# Edits to a minibinder against the DNA mismatch endonuclease Vsr

The target was the DNA mismatch endonuclease Vsr from Alphaproteobacteria.

Target sequence: MMARVRSADTKPELVLRKALHAIGYRFRLHVRSLPGCPDIVMRKHKCAIFVNGCFWHGHADCKHFRIPKTRPEFWSAKIEANRERDTRAIEALLGYGWRVLVVWECATRSFQVDNLISIIAAWLQGIETNAELSSDGLSTNRRTRSGISSGEQETRR

Starting binder sequence: QTYYEKLLKFLKNFSKYLSAKEIIKLVKKYVKDPKDPKSALKAAKKAVKEAKKKIKKSKLSKKEKRREIIMANAQLIAAQQLYKAYLASQ

Folding the sequences together gives this model.
Amino acid sequence: MMARVRSADTKPELVLRKALHAIGYRFRLHVRSLPGCPDIVMRKHKCAIFVNGCFWHGHADCKHFRIPKTRPEFWSAKIEANRERDTRAIEALLGYGWRVLVVWECATRSFQVDNLISIIAAWLQGIETNAELSSDGLSTNRRTRSGISSGEQETRR
Amino acid sequence: QTYYEKLLKFLKNFSKYLSAKEIIKLVKKYVKDPKDPKSALKAAKKAVKEAKKKIKKSKLSKKEKRREIIMANAQLIAAQQLYKAYLASQ
């Protein structure tokens, strides 16, 4: 019986990487030498892609994420630990000069495959260092420049 | 880099489908004011439309046409994101 839950090769991840490969992208999978062991690494674009399950990674404001009513303190603690680990991995990657994209499971359910890949390809061709792709589309406002989140940054406060 | 300069780099991505003359013609027709980001986005939308027409008429295989349409749509999404970033920087 499994000694632990495996997070690699999930159905959302398989859908995504098959489609990326079909249109000509090449990449490495589950790169253990990088923070967080990113699911898909494209060295040509110096980017790391995480394909996150919405429940296990606690996708905020997502209909696919609810803390279970049975033992909610246990699940809240587990999900928060996962979120903290994810944040540390993303920050480390960004600090090493990697670009990071998080693709949420809900995005793989909400978009037709060709549209999903067009959005990812657009991000790959751009200059944004960190983005998330959810059922609401691509969000690129996080950590774009001086490390201050919000829409515009002109001076220090 | 200005928004206009970034848009011109974007339009170069269509050089495999549109000649330099066609690209210049689109810029002249739709970019009336080089400082107007809406007109620049409109030129990008028209470039994508023209590229998709050429892809559909080409001798590419069905699989290759699907791939090139996906990539053309990616270019339009990139142009829209560039426009959104410009607006956020105002």

All structures and changes in binding were computed, and none was measured.

## The binder's fourth helix and an outlying loop

The first variant carried Met71Thr/Asn73Tyr, and its predicted affinity fell far below that of the starting design. Both positions lay in the binder's fourth helix, where Met71 had rested against target Ala121 and Asn73 had grazed target Ser118. The variant could not be placed reliably on the target. The short, β-branched threonine may have cost nonpolar contact, or the tyrosine may have crowded the interface, but the effects were not separated. The starting design remained the incumbent, the best so far.

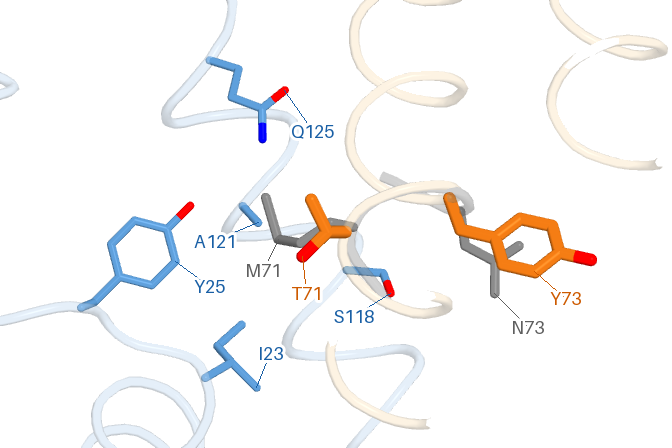
Met71Thr/Asn73Tyr near target Ser118, Ala121 and Gln125, with old side chains in gray, new ones in orange and target residues in blue. The close-ups each come from a single predicted structure, whose polar contacts are dashed; some don't hold up in repeat predictions, and the text doesn't count them.

With Tyr17Trp, the modelled complex appeared more stable than that of the incumbent. Neither aromatic side chain made a persistent contact with the target from this binder loop, so the contacts did not explain the gain. The edit was carried forward.

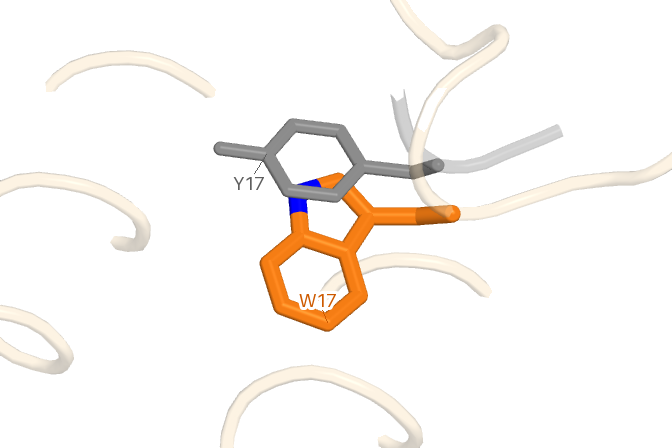
Tyr17Trp, with no target residue near enough to be drawn.

## The surface around target Ile23 and Asp114

The Arg66His/Met71Trp edits severely compromised predicted affinity and were discarded. In the fourth helix, Arg66 had formed a salt bridge with target Asp114, while Met71 had covered target Ala121. No dependable binding mode emerged for the variant. Histidine, shorter and mostly uncharged at neutral pH, was probably a poor partner for the aspartate, and a rigid tryptophan may not have fitted where flexible methionine had.

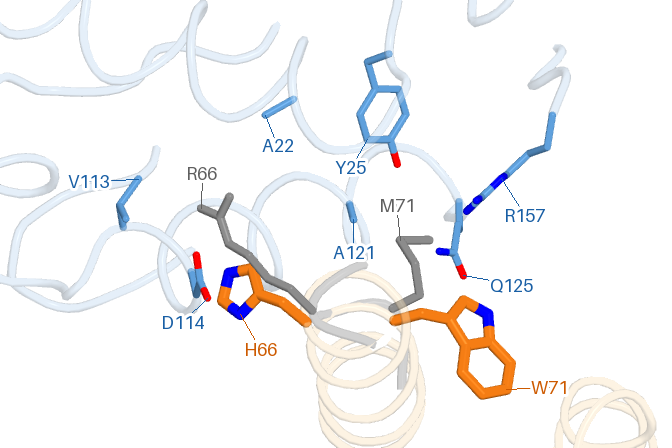
Arg66His/Met71Trp overlaid on the earlier design's pose, near target Tyr25, Asp114 and Ala121.

Arg66Lys/Arg67Glu was expected to weaken binding greatly and was not retained. These neighboring binder arginines had engaged target Asp114 and Ile23, respectively, and without them the binder's position was uncertain. Lysine preserved the charge at position 66, whereas glutamate reversed it at 67. Repulsion from target Asp114 was one plausible cause, and the loss of arginine's reach and broad guanidinium group was another.

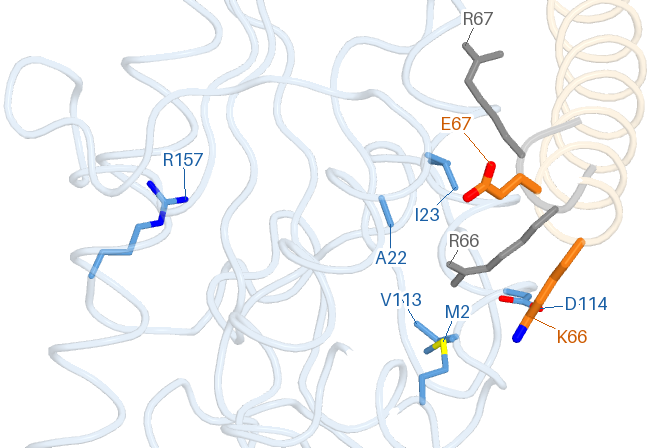
Arg66Lys/Arg67Glu with target residues including Ile23, Val113 and Asp114.

For Ile70Asn, computed affinity worsened sharply, and the incumbent stood. From the fourth helix, Ile70 had nestled among target Ile23, Asp114, Ile117 and Ser118, with a backbone hydrogen bond to Ser118. The asparagine variant had no well-defined place on the target. This single edit suggested that a small polar amide could not replace a hydrocarbon side chain against the target's isoleucines.

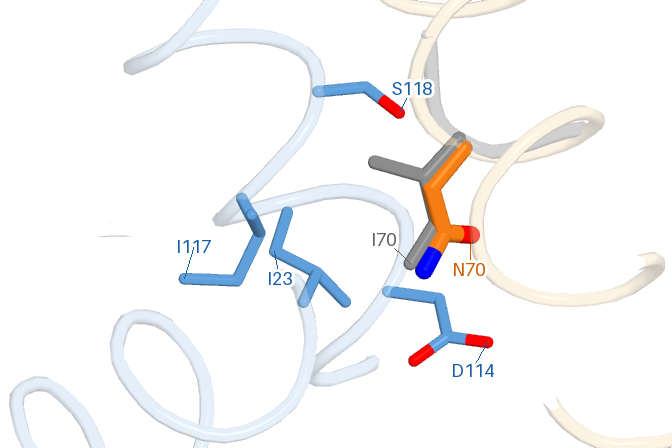
Ile70Asn overlaid on the earlier design's pose, with target Ile23, Asp114, Ile117 and Ser118.

The modelled complex carrying Ile70Glu/Ile77Ala appeared far less stable than the incumbent's, and both edits were dropped. Binder Ile70 had occupied the patch by target Ile23 and Ile117, while Ile77, two helical turns along, had lain against target Ser118, Ile119 and Ala122. No trustworthy arrangement was found for the variant. Glutamate would have brought negative charge onto a nonpolar patch beside target Asp114, and alanine would have covered less surface; either could have contributed.

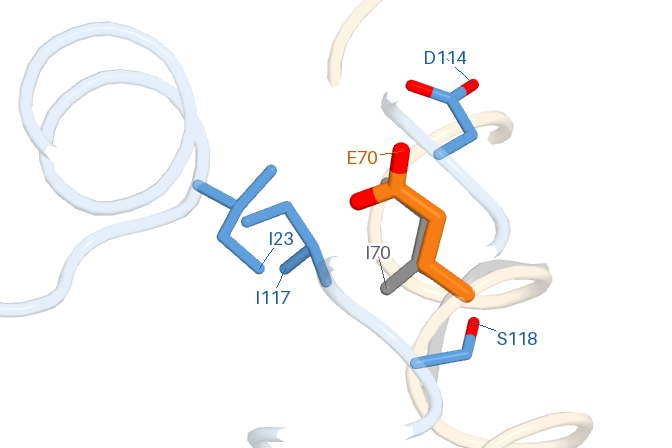
Ile70Glu overlaid on the earlier design's pose, with target Ile23, Asp114, Ile117 and Ser118.

## The edge near target Trp123 and Gln125

The Leu76Ala/Gln81Met edits boosted predicted affinity, and both were carried forward. Neither of the original fourth-helix residues had consistently touched the target. Ala76 did not either, but Met81 settled against target Ala122, Trp123 and Leu138. A flexible, nonpolar side chain suited that hydrophobic surface and offered the likeliest explanation, although a contribution from the helix-favoring alanine could not be excluded.

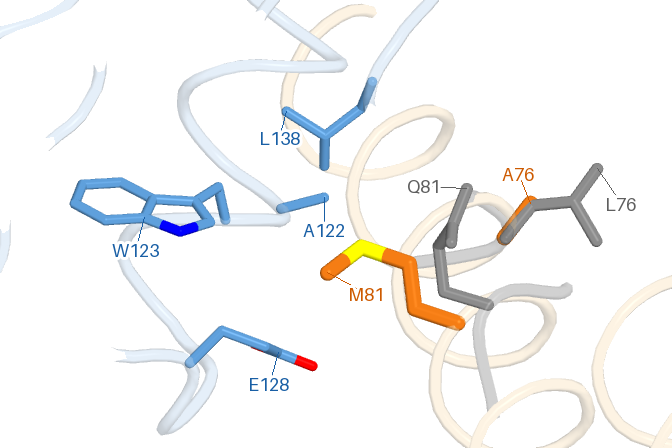
Leu76Ala/Gln81Met with target Ala122, Trp123, Glu128 and Leu138.

Phe10Ile/Lys54Ile was expected to improve binding, and this variant became the incumbent. In the binder's first helix, Phe10 had brushed target Gln125, and Ile10 lightly touched both Gln125 and Gly126. Position 54, in the third helix, had no lasting target contact before or after. Elsewhere, binder Phe14 came to rest against target Gln125, while binder Gln75 lost its hydrogen bond to that residue. The gain may have reflected repacking within the binder, but it could not be assigned to either edit.

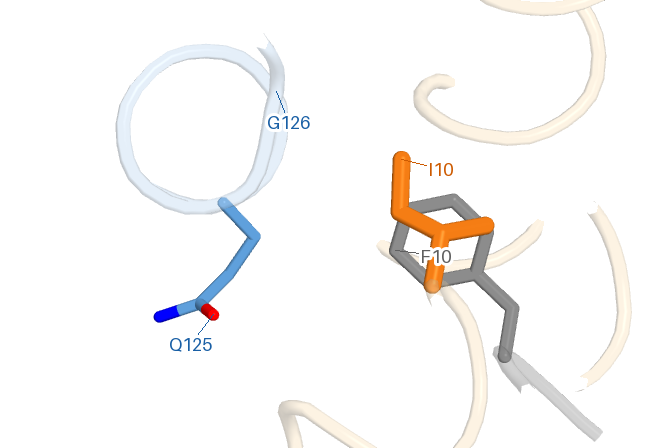
Phe10Ile with target Gln125 and Gly126, the old binder overlaid on the new pose.

## The helical face from target Ile117 to Ala122

With Ile70Leu, predicted affinity worsened greatly, and isoleucine was kept. Leucine retained the contacts with target Ile23 and Asp114 and the backbone hydrogen bond to Ser118, but no longer packed against Ile117 or Ser118. Because these isomers differ only in where they branch, the site appeared to require isoleucine's shape as well as its hydrophobicity.

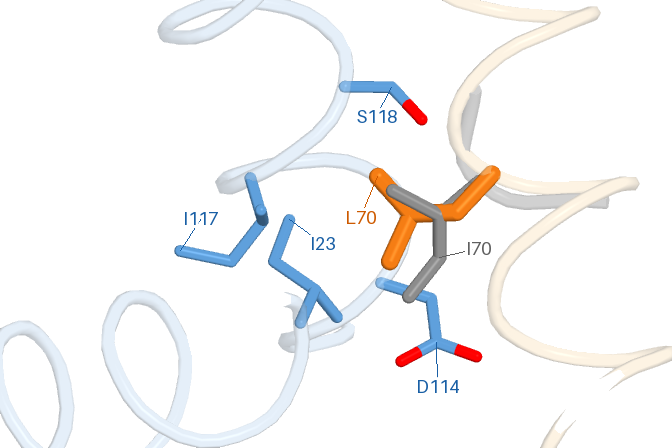
Ile70Leu with target Ile23, Asp114, Ile117 and Ser118.

Carrying Asn13His/Ile77Val, the modelled complex appeared less stable than the incumbent's, and the variant was set aside. Asn13, in the binder's first helix, had leaned on target Gln125, a contact that histidine did not sustain. Val77 still reached target Ile119 and Ala122 but lost Ser118. The binder also shifted: its Phe14 left target Gln125, its Met81 left target Trp123, and its Gln75 regained the hydrogen bond to Gln125. Thinner packing probably accounted for the decline, though neither edit was tested alone.

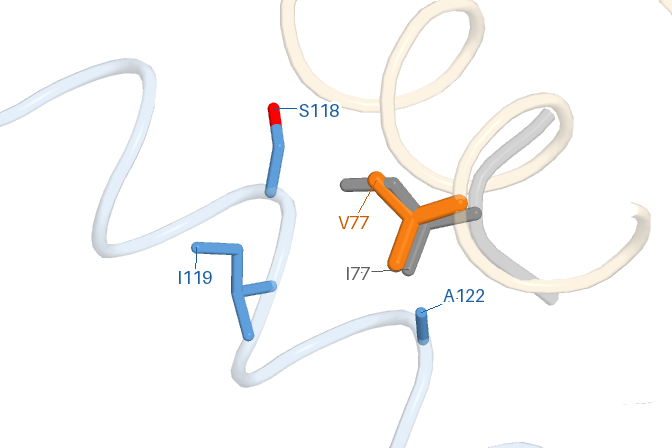
Ile77Val with target Ser118, Ile119 and Ala122.

The Ile77Thr edit compromised computed affinity and was not adopted. Threonine kept the contact with target Ala122 but gave up those with Ser118 and Ile119. Although β-branched like isoleucine, it was presumably too short and polar to cover this stretch of the target helix.

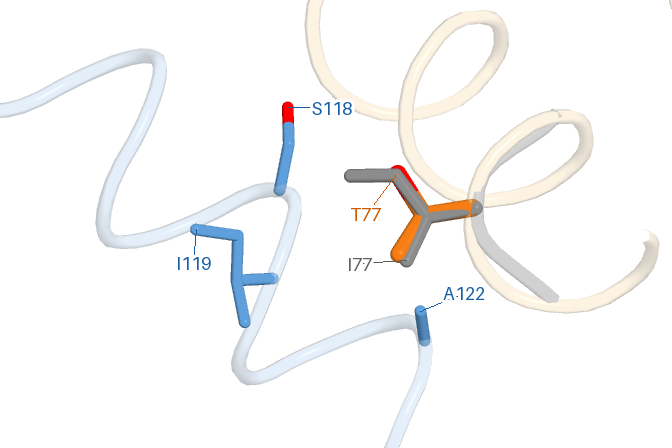
Ile77Thr with target Ser118, Ile119 and Ala122.

Ala74Leu was expected to weaken binding severely, so alanine stayed. In the binder's fourth helix, Ala74 had fitted against target Ser118, Ala121 and Ala122, whereas the leucine variant yielded no credible bound arrangement. Small side chains on both sides probably let the helices approach closely, leaving no room for leucine.

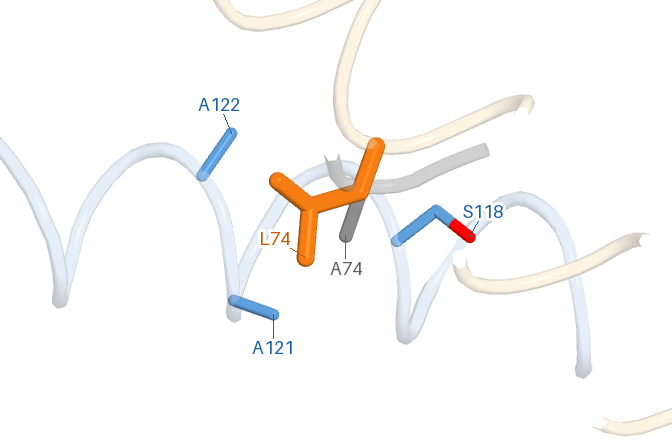
Ala74Leu with target Ser118, Ala121 and Ala122.

For Arg67Phe/Ile77Thr, predicted affinity dropped steeply, and the incumbent was unchanged. Binder Arg67 had lain against target Ile23, and Ile77 against target Ser118, Ile119 and Ala122, but the variant's contacts could not be assigned with confidence. The loss exceeded that from Ile77Thr alone, suggesting an added cost from phenylalanine. Its rigid ring may have fitted less well than arginine's flexible chain, even beside a hydrophobic partner.

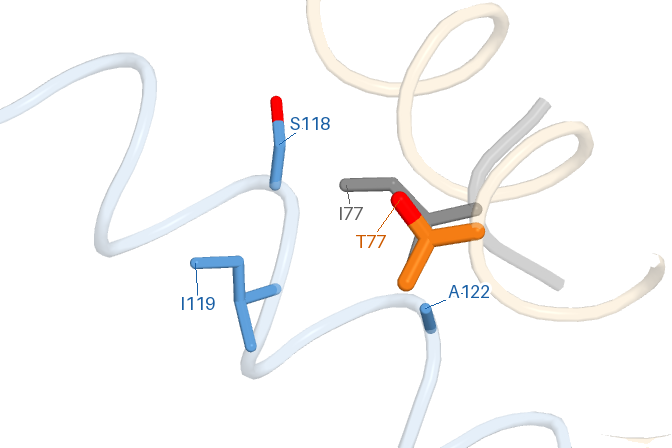
The Ile77Thr edit of this pair, with target Ser118, Ile119 and Ala122.

## The flanks at target Asp114 and Gln125

With Asn13Ala/Arg66Lys, the modelled complex appeared far less stable than the incumbent's, and neither edit was kept. Binder Lys66 preserved both the packing and the salt bridge with target Asp114. Ala13 lacked asparagine's contact with target Gln125, which also parted from binder Phe14 and recovered its hydrogen bond with binder Gln75. These modest changes did not readily explain so large a loss, and either edit could have been responsible.

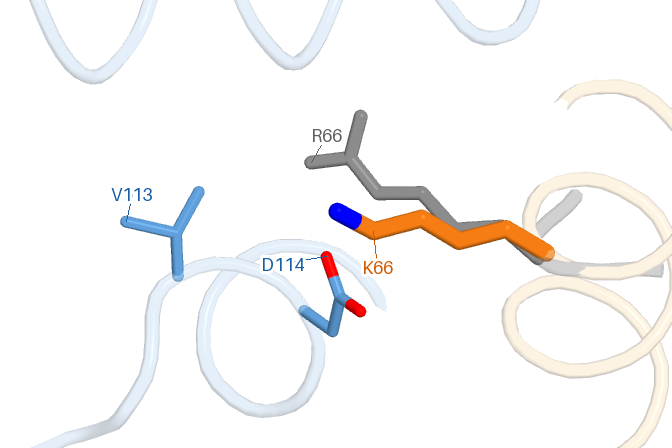
Arg66Lys with target Val113 and Asp114.

The Phe14Leu edit left predicted affinity about the same, and the incumbent was retained. Leucine at this first-helix position did not maintain phenylalanine's contact with target Gln125, but the hydrogen bond from binder Gln75 returned. The two ways of engaging Gln125 may have been roughly equivalent, or both may have contributed little.

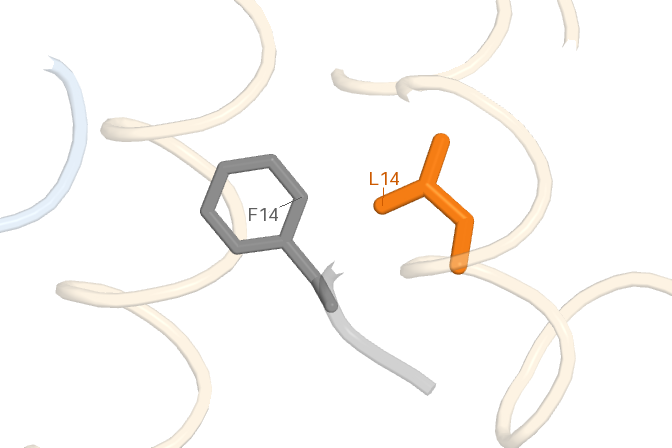
Phe14Leu, with the old binder overlaid on the new pose and no target residue near enough to be drawn.

## The interface as a whole

The best design carried Phe10Ile/Tyr17Trp/Lys54Ile/Leu76Ala/Gln81Met. It was predicted to bind far better than the starting design, and its interface was modelled with confidence, although binder Lys16 lay near the like charge of target Lys44.

Final binder sequence: QTYYEKLLKILKNFSKWLSAKEIIKLVKKYVKDPKDPKSALKAAKKAVKEAKKIIKKSKLSKKEKRREIIMANAQAIAAQMLYKAYLASQ

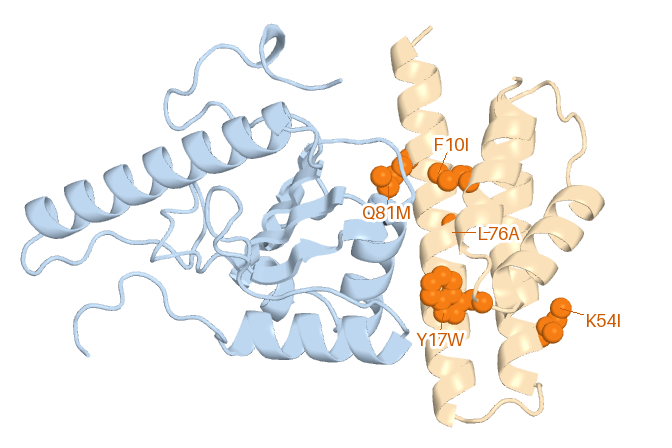
The final complex, with the target in pale blue, the binder in pale orange and side chains that differ from the start as orange spheres.

The predictions favored a binder helix presenting a closely fitted, mostly nonpolar face to the target. Its center called for isoleucine at binder position 70 against target Ile23 and Ile117, a small alanine at 74 against target Ser118, Ala121 and Ala122, and isoleucine at 77 reaching target Ile119. Binder Met71 and Ala78 completed that face, and methionine at 81, introduced alongside Ala76, extended it to target Trp123 and Leu138.

On the flanks, the favored design kept binder Arg66 paired with target Asp114, Arg67 against target Ile23 and Asn13 against target Gln125, although these positions, like 71, were edited only in pairs. Binder position 14 tolerated either phenylalanine or leucine, and tryptophan was preferred at 17 without an evident contact. The predictions disfavored polar or differently branched side chains at 70, added bulk at 74, and shorter or more polar side chains at 77.